Designing an antibody against a loop surface of endoribonuclease L-PSP

A surface made mostly of loops poses a mixed chemical problem. Exposed backbone groups need hydrogen-bond partners when water is displaced, while the prolines, aliphatic side chains and charges among them each prefer different neighbours. The target here, a putative endoribonuclease L-PSP from Bacillota, offers such a surface to an antibody Fv. All structures and outcomes described are computed, not measured.

Target sequence: MSIQRIISDKLPKAVGPYSHASYVNGWLYASGQLPIDPVSGNMPATIGDQTHQVFANLKALLAEKGMTFDHVVKTTVFLNDISDFATVNGVYGQYFSQEHYPARSAFQVGKLPLNAGIEIELVAYKEEA

Starting design: VH: QVQLQESGPGLVKPSETLSLTCTVSGFSIKKYNVHWVRQAPGKGLEWLGVIYAYGDTSYNTPFTSRLTISVDTSKNQFSLKLSSVTAADTAVYYCARKSLVYDSHWGQGTLVTVSS VL: EIVLTQSPDFQSVTPKEKVTITCRASQSVMIFLHWYQQKPDQSPKLLIKHASELESGIPSRFSGSGSGTDFTLTINSLEAEDAATYYCQQIDSLPWTFGQGTKLEIK

Backbone model:
């Protein structure tokens, strides 16, 4: 039994010493996703559109192991500015069903890379066949 | 091939509006951000602003009251307008498709001289 | 805004020499710093992205290093065509800013 490091070509290239996720025994530990469009390499201007982009990247990452947002156990939401929380929360809720909301931490950080407004990491689980 | 080309009048009178276009090809105008940068003769580079893929803009603080950047998707063109110009606005003006992660493509630049 | 200060402003150099140009940021930009080359009457040309990543098509004699506030561009064996003005640019935060430039001339 070994830890698989996941590097996906459907995500923005990692700029640093990390993998997009680690996977072991049905558990996926995603690196925090910035709101970078993997095609253009740019970020949307508004926090709402940035949040949608983060979820698009998380969706592509989960799909590497046949997972959906229903498999998410925990999210951690890093905000550049806590005053954006209501807007972020409105977008966030679109990606999960109320019956399957994962555990969540959300808080303001000092600074995010590339001055992003949001970064989200997650842990997901799917029983192996 | 990604290409950007600036065009407009080479001479503008003081107090008038400087108006430039940037004609682009080789990429989807709807998916990329375009930046404007200028360089006064013999001086360094100064970032003016950006128009995002969906039309929002952000301008450098000294220019917020005078600068407008826009896009016309039907013509594959970006535009820059700078109102109330003075001799200090004399510069070579560049448009550029710049990425945070991947690459940077610049136009050739166009010189605008502000003189009576 | 983040001020970038380059050193030196000007350097007269001999072909085949190693050249070092520095860029200091007024606050951390992590690795989000680019290096450009600009020849007279030309647009800036990207050399190095994210402090140390060589842009495609750029000769391997160019390299970049650094993170945080202190960055270095190195030309390991200067060639005559490297006579140009070099600029650092930070892309960590808007407004994007450039260093004042370093002009290299051939002796």
């Amino acid at each position: 039994m070994s830890i698989q490091r996941i590097i996906s070509d459907k995500l923005p290239k990692a700029v640093g010493p990390y993998s997009h996720a680690s996977y072991v025994n049905g558990w996926l530990y995603a690196s925090g996703q910035l709101p970078i469009d993997p095609v253009s390499g740019n970020m949307p201007a508004t926090i709402g559109d940035q949040t949608h982009q983060v979820f698009a990247n998380l969706k592509a990452l989960l799909a590497e192991k046949g997972m959906t947002f229903d498999h998410v156990v925990k999210t951690t939401v890093f905000l550049n500015d806590i005053s954006d929380f209501a807007t972020v929360n409105g977008v966030y809720g679109q990606y999960f069903s109320q019956e399957h909301y994962p555990a969540r931490s959300a808080f303001q950080v000092g600074k995010l890379p590339l001055n992003a407004g949001i970064e989200i990491e997650l842990v997901a689980y799917k029983e192996e066949a | 091939q990604v290409q950007l080309q600036e065009s407009g009048p080479g001479l503008v009178k003081p107090s008038e509006t400087l108006s430039l276009t940037c004609t682009v090809s080789g990429f989807s105008i709807k998916k990329y951000n375009v930046h404007w940068v200028r360089q006064a003769p013999g001086k360094g580079l100064e970032w003016l602003g950006v128009i995002y893929a969906y039309g929002d803009t952000s301008y450098n603080t000294p220019f917020t009251s005078r600068l407008t950047i826009s896009v016309d998707t039907s013509k594959n063109q970006f535009s820059l307008k700078l109102s109330s110009v003075t001799a200090a606005d004399t510069a070579v003006y560049y448009c550029a498709r710049k990425s945070l992660v991947y690459d940077s493509h610049w136009g050739q630049g166009t010189l605008v001289t502000v003189s009576s | 805004e983040i001020v970038l200060t380059q050193s030196p402003d000007f350097q007269s150099v001999t072909p085949k020499e190693k050249v070092t140009i520095t860029c200091r940021a007024s606050q951390s930009v992590m690795i989000f710093l680019h290096w450009y080359q600009q020849k007279p009457d030309q647009s800036p040309k990207l050399l190095i992205k994210h402090a140390s990543e060589l842009e495609s098509g750029i000769p391997s004699r160019f390299s970049g290093s650094g993170s945080g506030t202190d960055f270095t561009l190195t030309i390991n064996s200067l060639e005559a065509e490297d006579a140009a003005t070099y600029y650092c640019q930070q892309i960590d935060s808007l407004p994007w800013t450039f260093g004042q430039g370093t002009k290299l001339e051939i002796k």

Binder residues carry the prefix VH or VL, and unprefixed residues belong to the target. Numbering is sequential along each chain, with no antibody scheme applied. Each variant is made from, and compared with, the best design so far, called the reference.

The first variant is VH S99→Y, in CDR-H3, where serine hydrogen-bonds to the backbone of S40 and G41. It ranks far worse. No reliable pose emerges, but a bulky ring probably cannot fit where the small hydroxyl meets the loop.

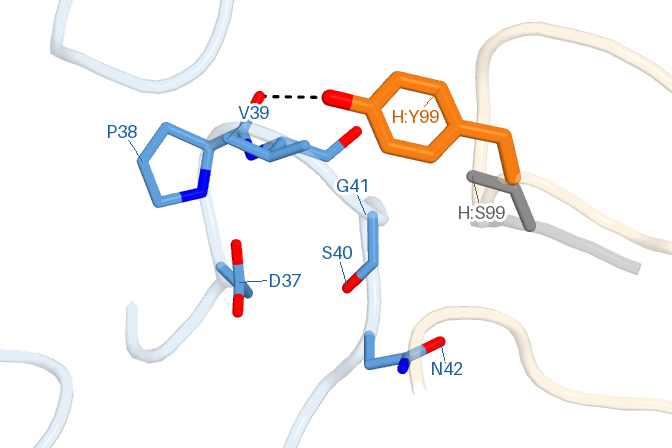
VH S99→Y beside S40 and G41, with the old side chain gray, the new one orange and target residues blue. Here and below, any dashes link polar atoms that lie close in one sampled model; the text follows the consensus of the predictions, so the two can differ.

VH Y52→V replaces a CDR-H2 ring that rests against P44 and A45. Predicted binding is much weaker, and the complex cannot be modelled with confidence. Valine may be too short to cover this patch.

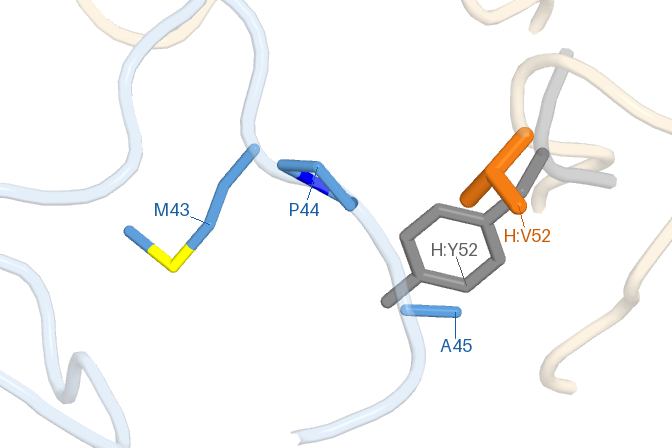
VH Y52→V near M43, P44 and A45.

VH Y54→E changes another CDR-H2 tyrosine, which touches P44. This variant ranks far better and becomes the reference. Glutamate keeps the proline contact and adds a hydrogen bond to the A45 backbone, which appears to outweigh the cost of approaching the negatively charged D49.

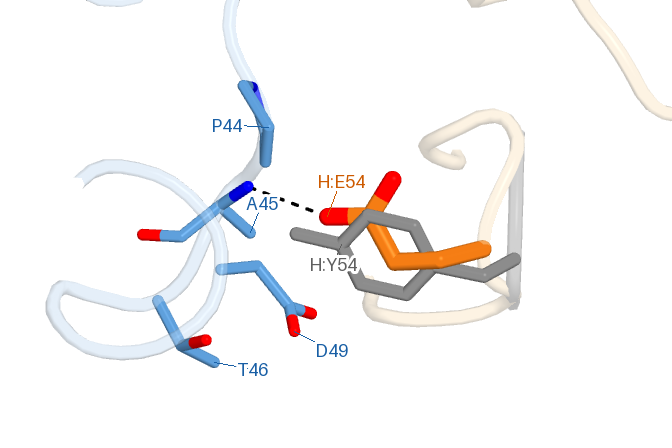
VH Y54→E with P44, A45 and D49.

VH Y52→I puts a larger aliphatic residue than valine in place of the ring over P44 and A45. It ranks worse. Isoleucine reaches only A45, and the hydrogen bonds from VH E54 to A45 and VH S99 to S40 disappear. The ring may therefore help seat its neighbours.

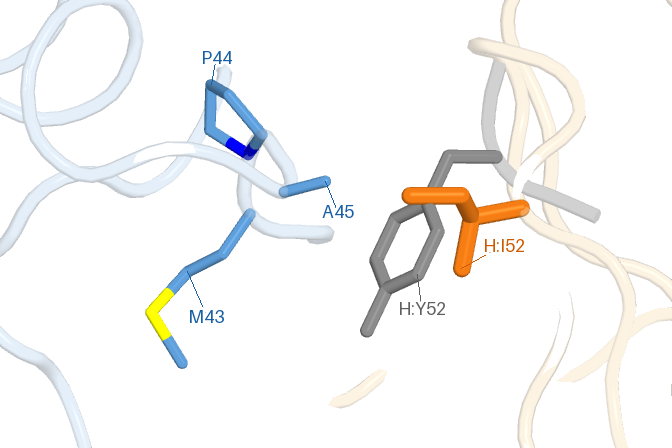
VH Y52→I beside P44 and A45.

VH L100→Q + V101→G alters two CDR-H3 residues whose backbones hydrogen-bond with that of G41. The leucine also contacts N42, M43 and L114, and the valine lies against I36. The pair ranks far worse and yields no dependable pose. Lost hydrophobic surface and a more flexible loop are plausible causes, though neither replacement can be singled out.

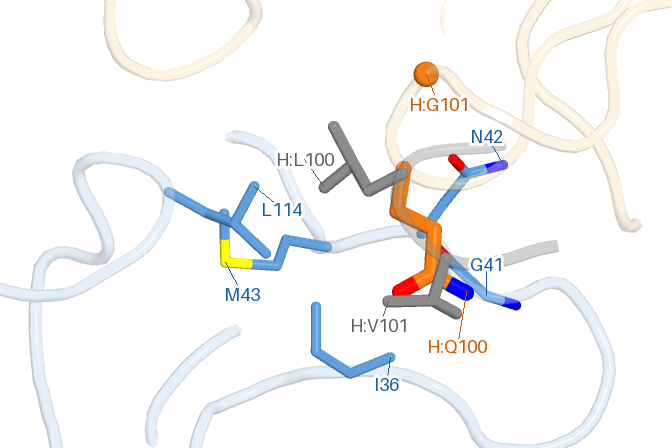
VH L100→Q + V101→G laid onto the earlier design's pose, with I36, G41, M43 and L114.

VL I91→Y enlarges a CDR-L3 side chain that touches L114. Predicted binding is far weaker. Tyrosine still meets L114, but VH L100 no longer does, suggesting that the ring crowds a spot shared by the two chains.

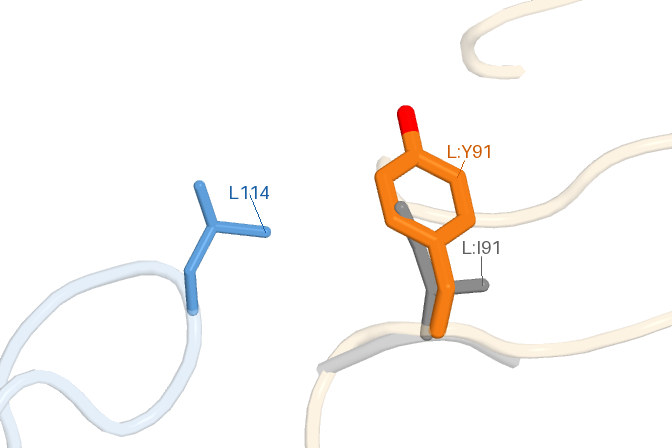
VL I91→Y next to L114.

VH Y52→F removes just the hydroxyl from the ring covering P44 and A45. The ranking is about the same, and the reference keeps tyrosine. Phenylalanine preserves both contacts. Together with the valine and isoleucine results, this points to the aromatic ring as the useful feature.

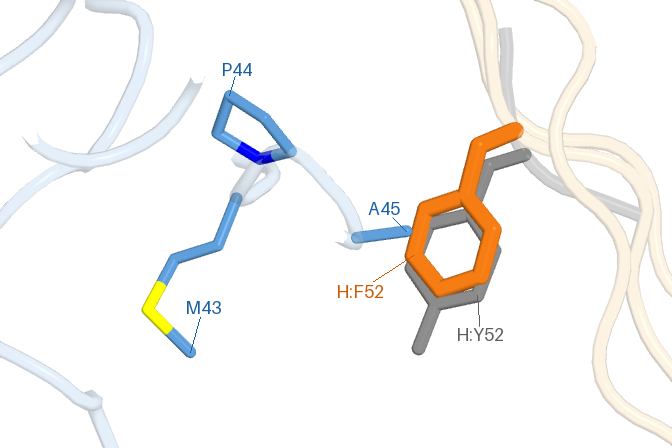
VH Y52→F alongside P44 and A45.

VH S99→T + Y102→Q changes the serine bonded to S40 and G41, along with a CDR-H3 tyrosine that lies across P38, S40 and G41 and hydrogen-bonds to the P38 backbone. The variant ranks much worse. Threonine touches the loop without serine's hydrogen bonds, and glutamine only grazes it. Backbone bonds from VH L100 to N42 and VH V101 to G41 also vanish, so the pair seems to unseat CDR-H3.

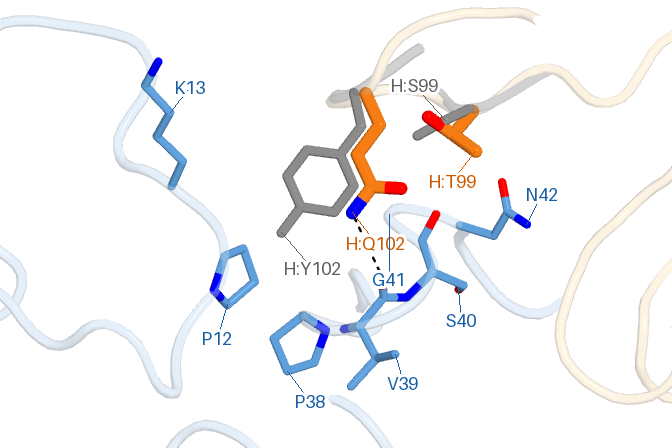
VH S99→T + Y102→Q along the target loop from P38 to N42.

VH Y102→A removes that tyrosine's ring and its bond to P38 while leaving the serine alone. Predicted binding is weaker. Alanine makes no lasting contact, and the same two neighbouring backbone bonds are lost. The tyrosine probably braces CDR-H3 against the target.

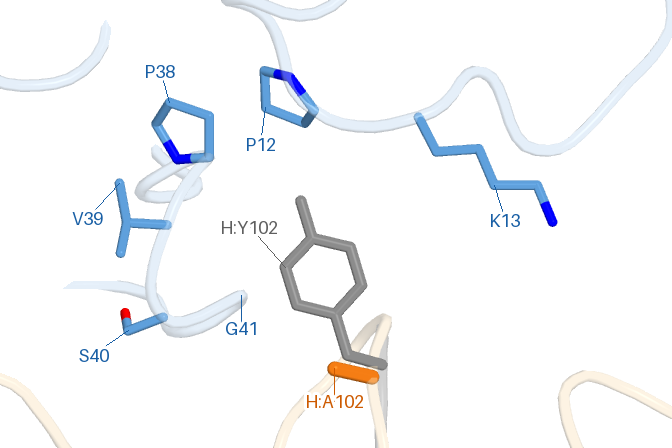
VH Y102→A near P38, S40 and G41.

VH E54→F exchanges the glutamate that touches P44 and bonds to A45 for a nonpolar ring. The result ranks worse. The like-charge pairing with D49 is gone, but phenylalanine finds no stable contact. Both aromatics at this position trail glutamate, which supports the value of its hydrogen bond.

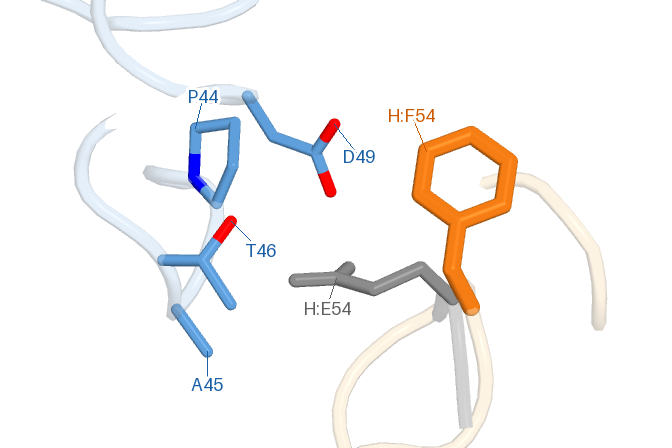
VH E54→F with P44, A45 and D49.

VH V101→L lengthens the side chain against I36 and G41, at a position whose backbone also bonds to G41. Predicted binding is stronger, and leucine joins VH E54 in the reference. It keeps both side-chain contacts and reaches P12, while VH Y102 gains contact with K13. The wider coverage likely explains the gain, even though this position's backbone bond to G41 is no longer seen.

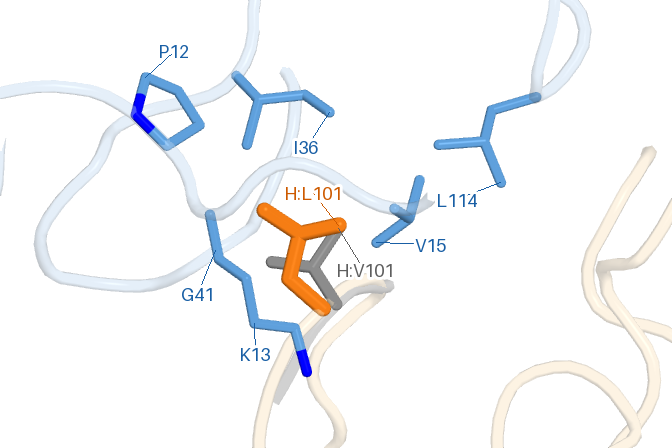
VH V101→L among P12, K13, I36 and G41.

VL S28→E + I31→L changes two CDR-L1 residues, a serine that brushes K111 and an isoleucine resting on V15. Predicted binding is essentially unchanged, and neither replacement is kept. Glutamate forms no salt bridge with K111, and leucine simply takes over the V15 contact. A salt bridge between VH K31 and D37 drops out without evident cost.

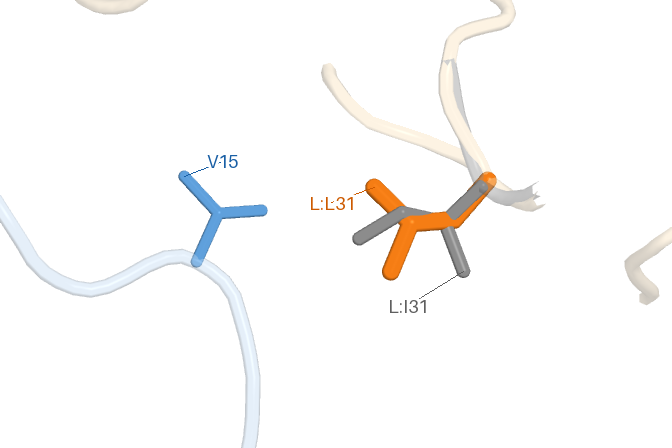
VL I31→L beside V15.

VL D92→F replaces a CDR-L3 aspartate that forms a salt bridge with K111 and a backbone-to-backbone hydrogen bond with N115. It ranks far worse. Phenylalanine contacts K111 and P113 and makes backbone bonds with both L114 and N115, but these apparently cannot make up for the charge pair. VH K98 also loses its bond to N42, and VH Y102 its contact with K13.

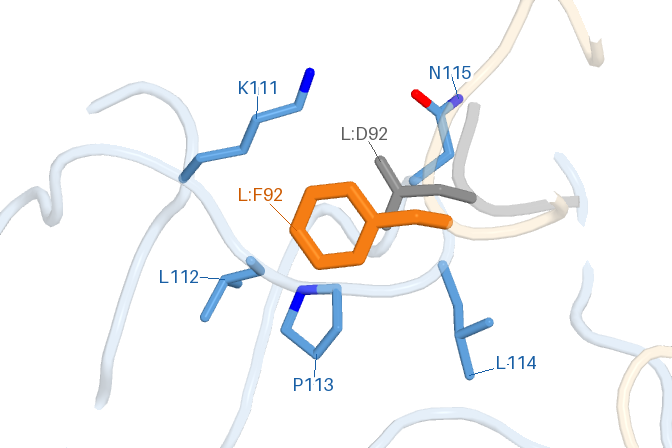
VL D92→F with the target segment from K111 to N115.

VH N33→S shortens a CDR-H1 side chain that sits against N42. This variant ranks worse. A hydrogen bond from the serine's backbone to N42 takes the place of that packing, perhaps a poor trade. The bridge between VH K31 and D37 is again absent.

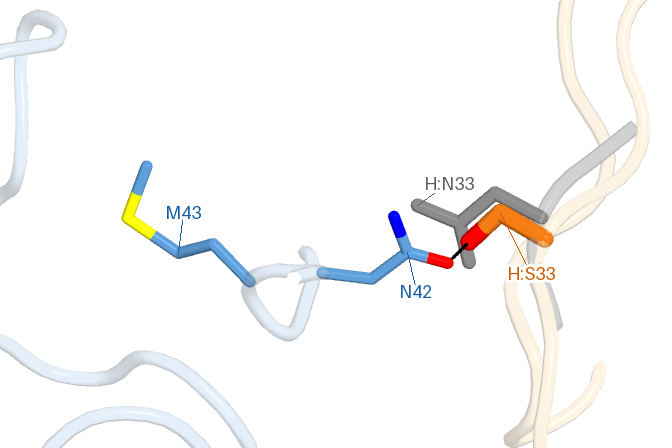
VH N33→S near N42 and M43.

VH N33→A trims the same neighbour of N42 to a methyl group. Predicted binding is weaker here too. Alanine makes the same backbone bond as serine, while VH L100 stops packing against N42 and VH L101 against G41. Both small residues may lack the reach to support this part of the interface.

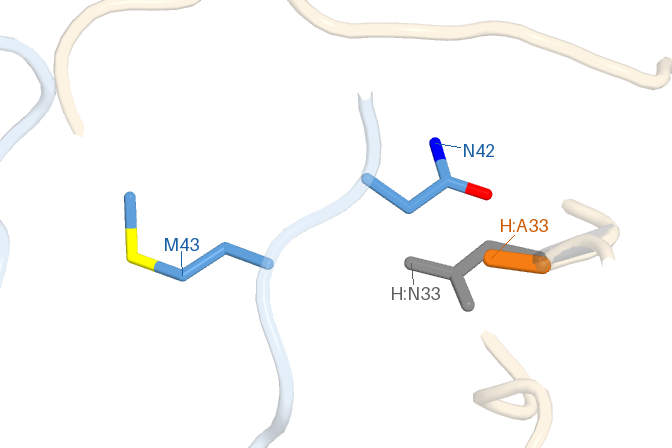
VH N33→A near N42 and M43.

VH I29→L + K98→L pairs a CDR-H1 position that has no persistent target contact with a CDR-H3 lysine whose backbone bonds to N42. The variant ranks better and becomes the reference. VH L29 still makes no lasting contact and VH L98 only skims N42, but VH N33 gains a hydrogen bond to the M43 backbone. The leucines' own contacts do not explain the gain. They may adjust the antibody's loops, and neither can be credited alone.

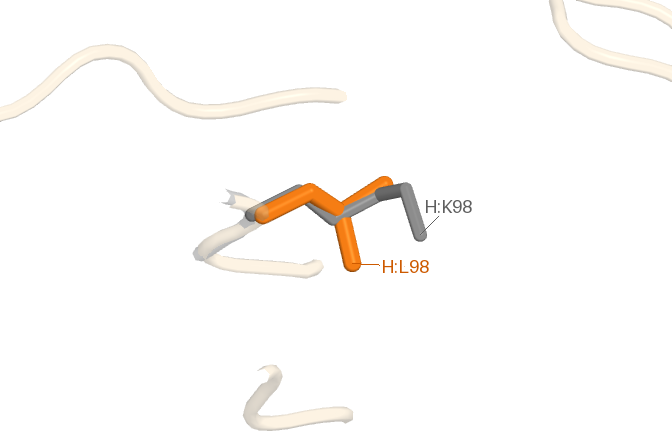
Close-up of VH K98→L, with no target residue near enough to be drawn.

The best design overall carries VH I29→L + Y54→E + K98→L + V101→L, with VL unchanged. It ranks far better than the start, and its interface is predicted with confidence.

Final design: VH: QVQLQESGPGLVKPSETLSLTCTVSGFSLKKYNVHWVRQAPGKGLEWLGVIYAEGDTSYNTPFTSRLTISVDTSKNQFSLKLSSVTAADTAVYYCARLSLLYDSHWGQGTLVTVSS VL: EIVLTQSPDFQSVTPKEKVTITCRASQSVMIFLHWYQQKPDQSPKLLIKHASELESGIPSRFSGSGSGTDFTLTINSLEAEDAATYYCQQIDSLPWTFGQGTKLEIK

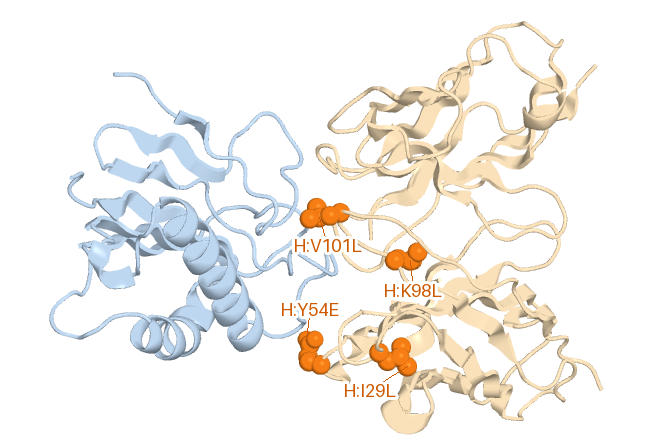
The whole final complex, with the target pale blue, the binder pale orange and side chains that differ from the start as orange spheres.

The predictions favor a binder whose CDR-H3 closely follows the target loop from P38 to M43. That means a small hydrogen-bonding serine at VH 99, leucine at VH 101 to reach P12 and I36, and tyrosine at VH 102. Leucine at VH 100 probably belongs with them, although it is changed only in a pair, and the leucines at VH 29 and 98 are likewise supported only together.

Around this core, the models prefer asparagine at VH 33, an aromatic ring at VH 52 over P44 and A45, glutamate at VH 54 to bond with the A45 backbone, and aspartate at VL 92 opposite K111. They disfavor bulky rings at VH 99 and VL 91, smaller side chains at VH 33 and 102, aliphatic ones at VH 52, and trading the carboxylate at VH 54 or VL 92 for a nonpolar ring.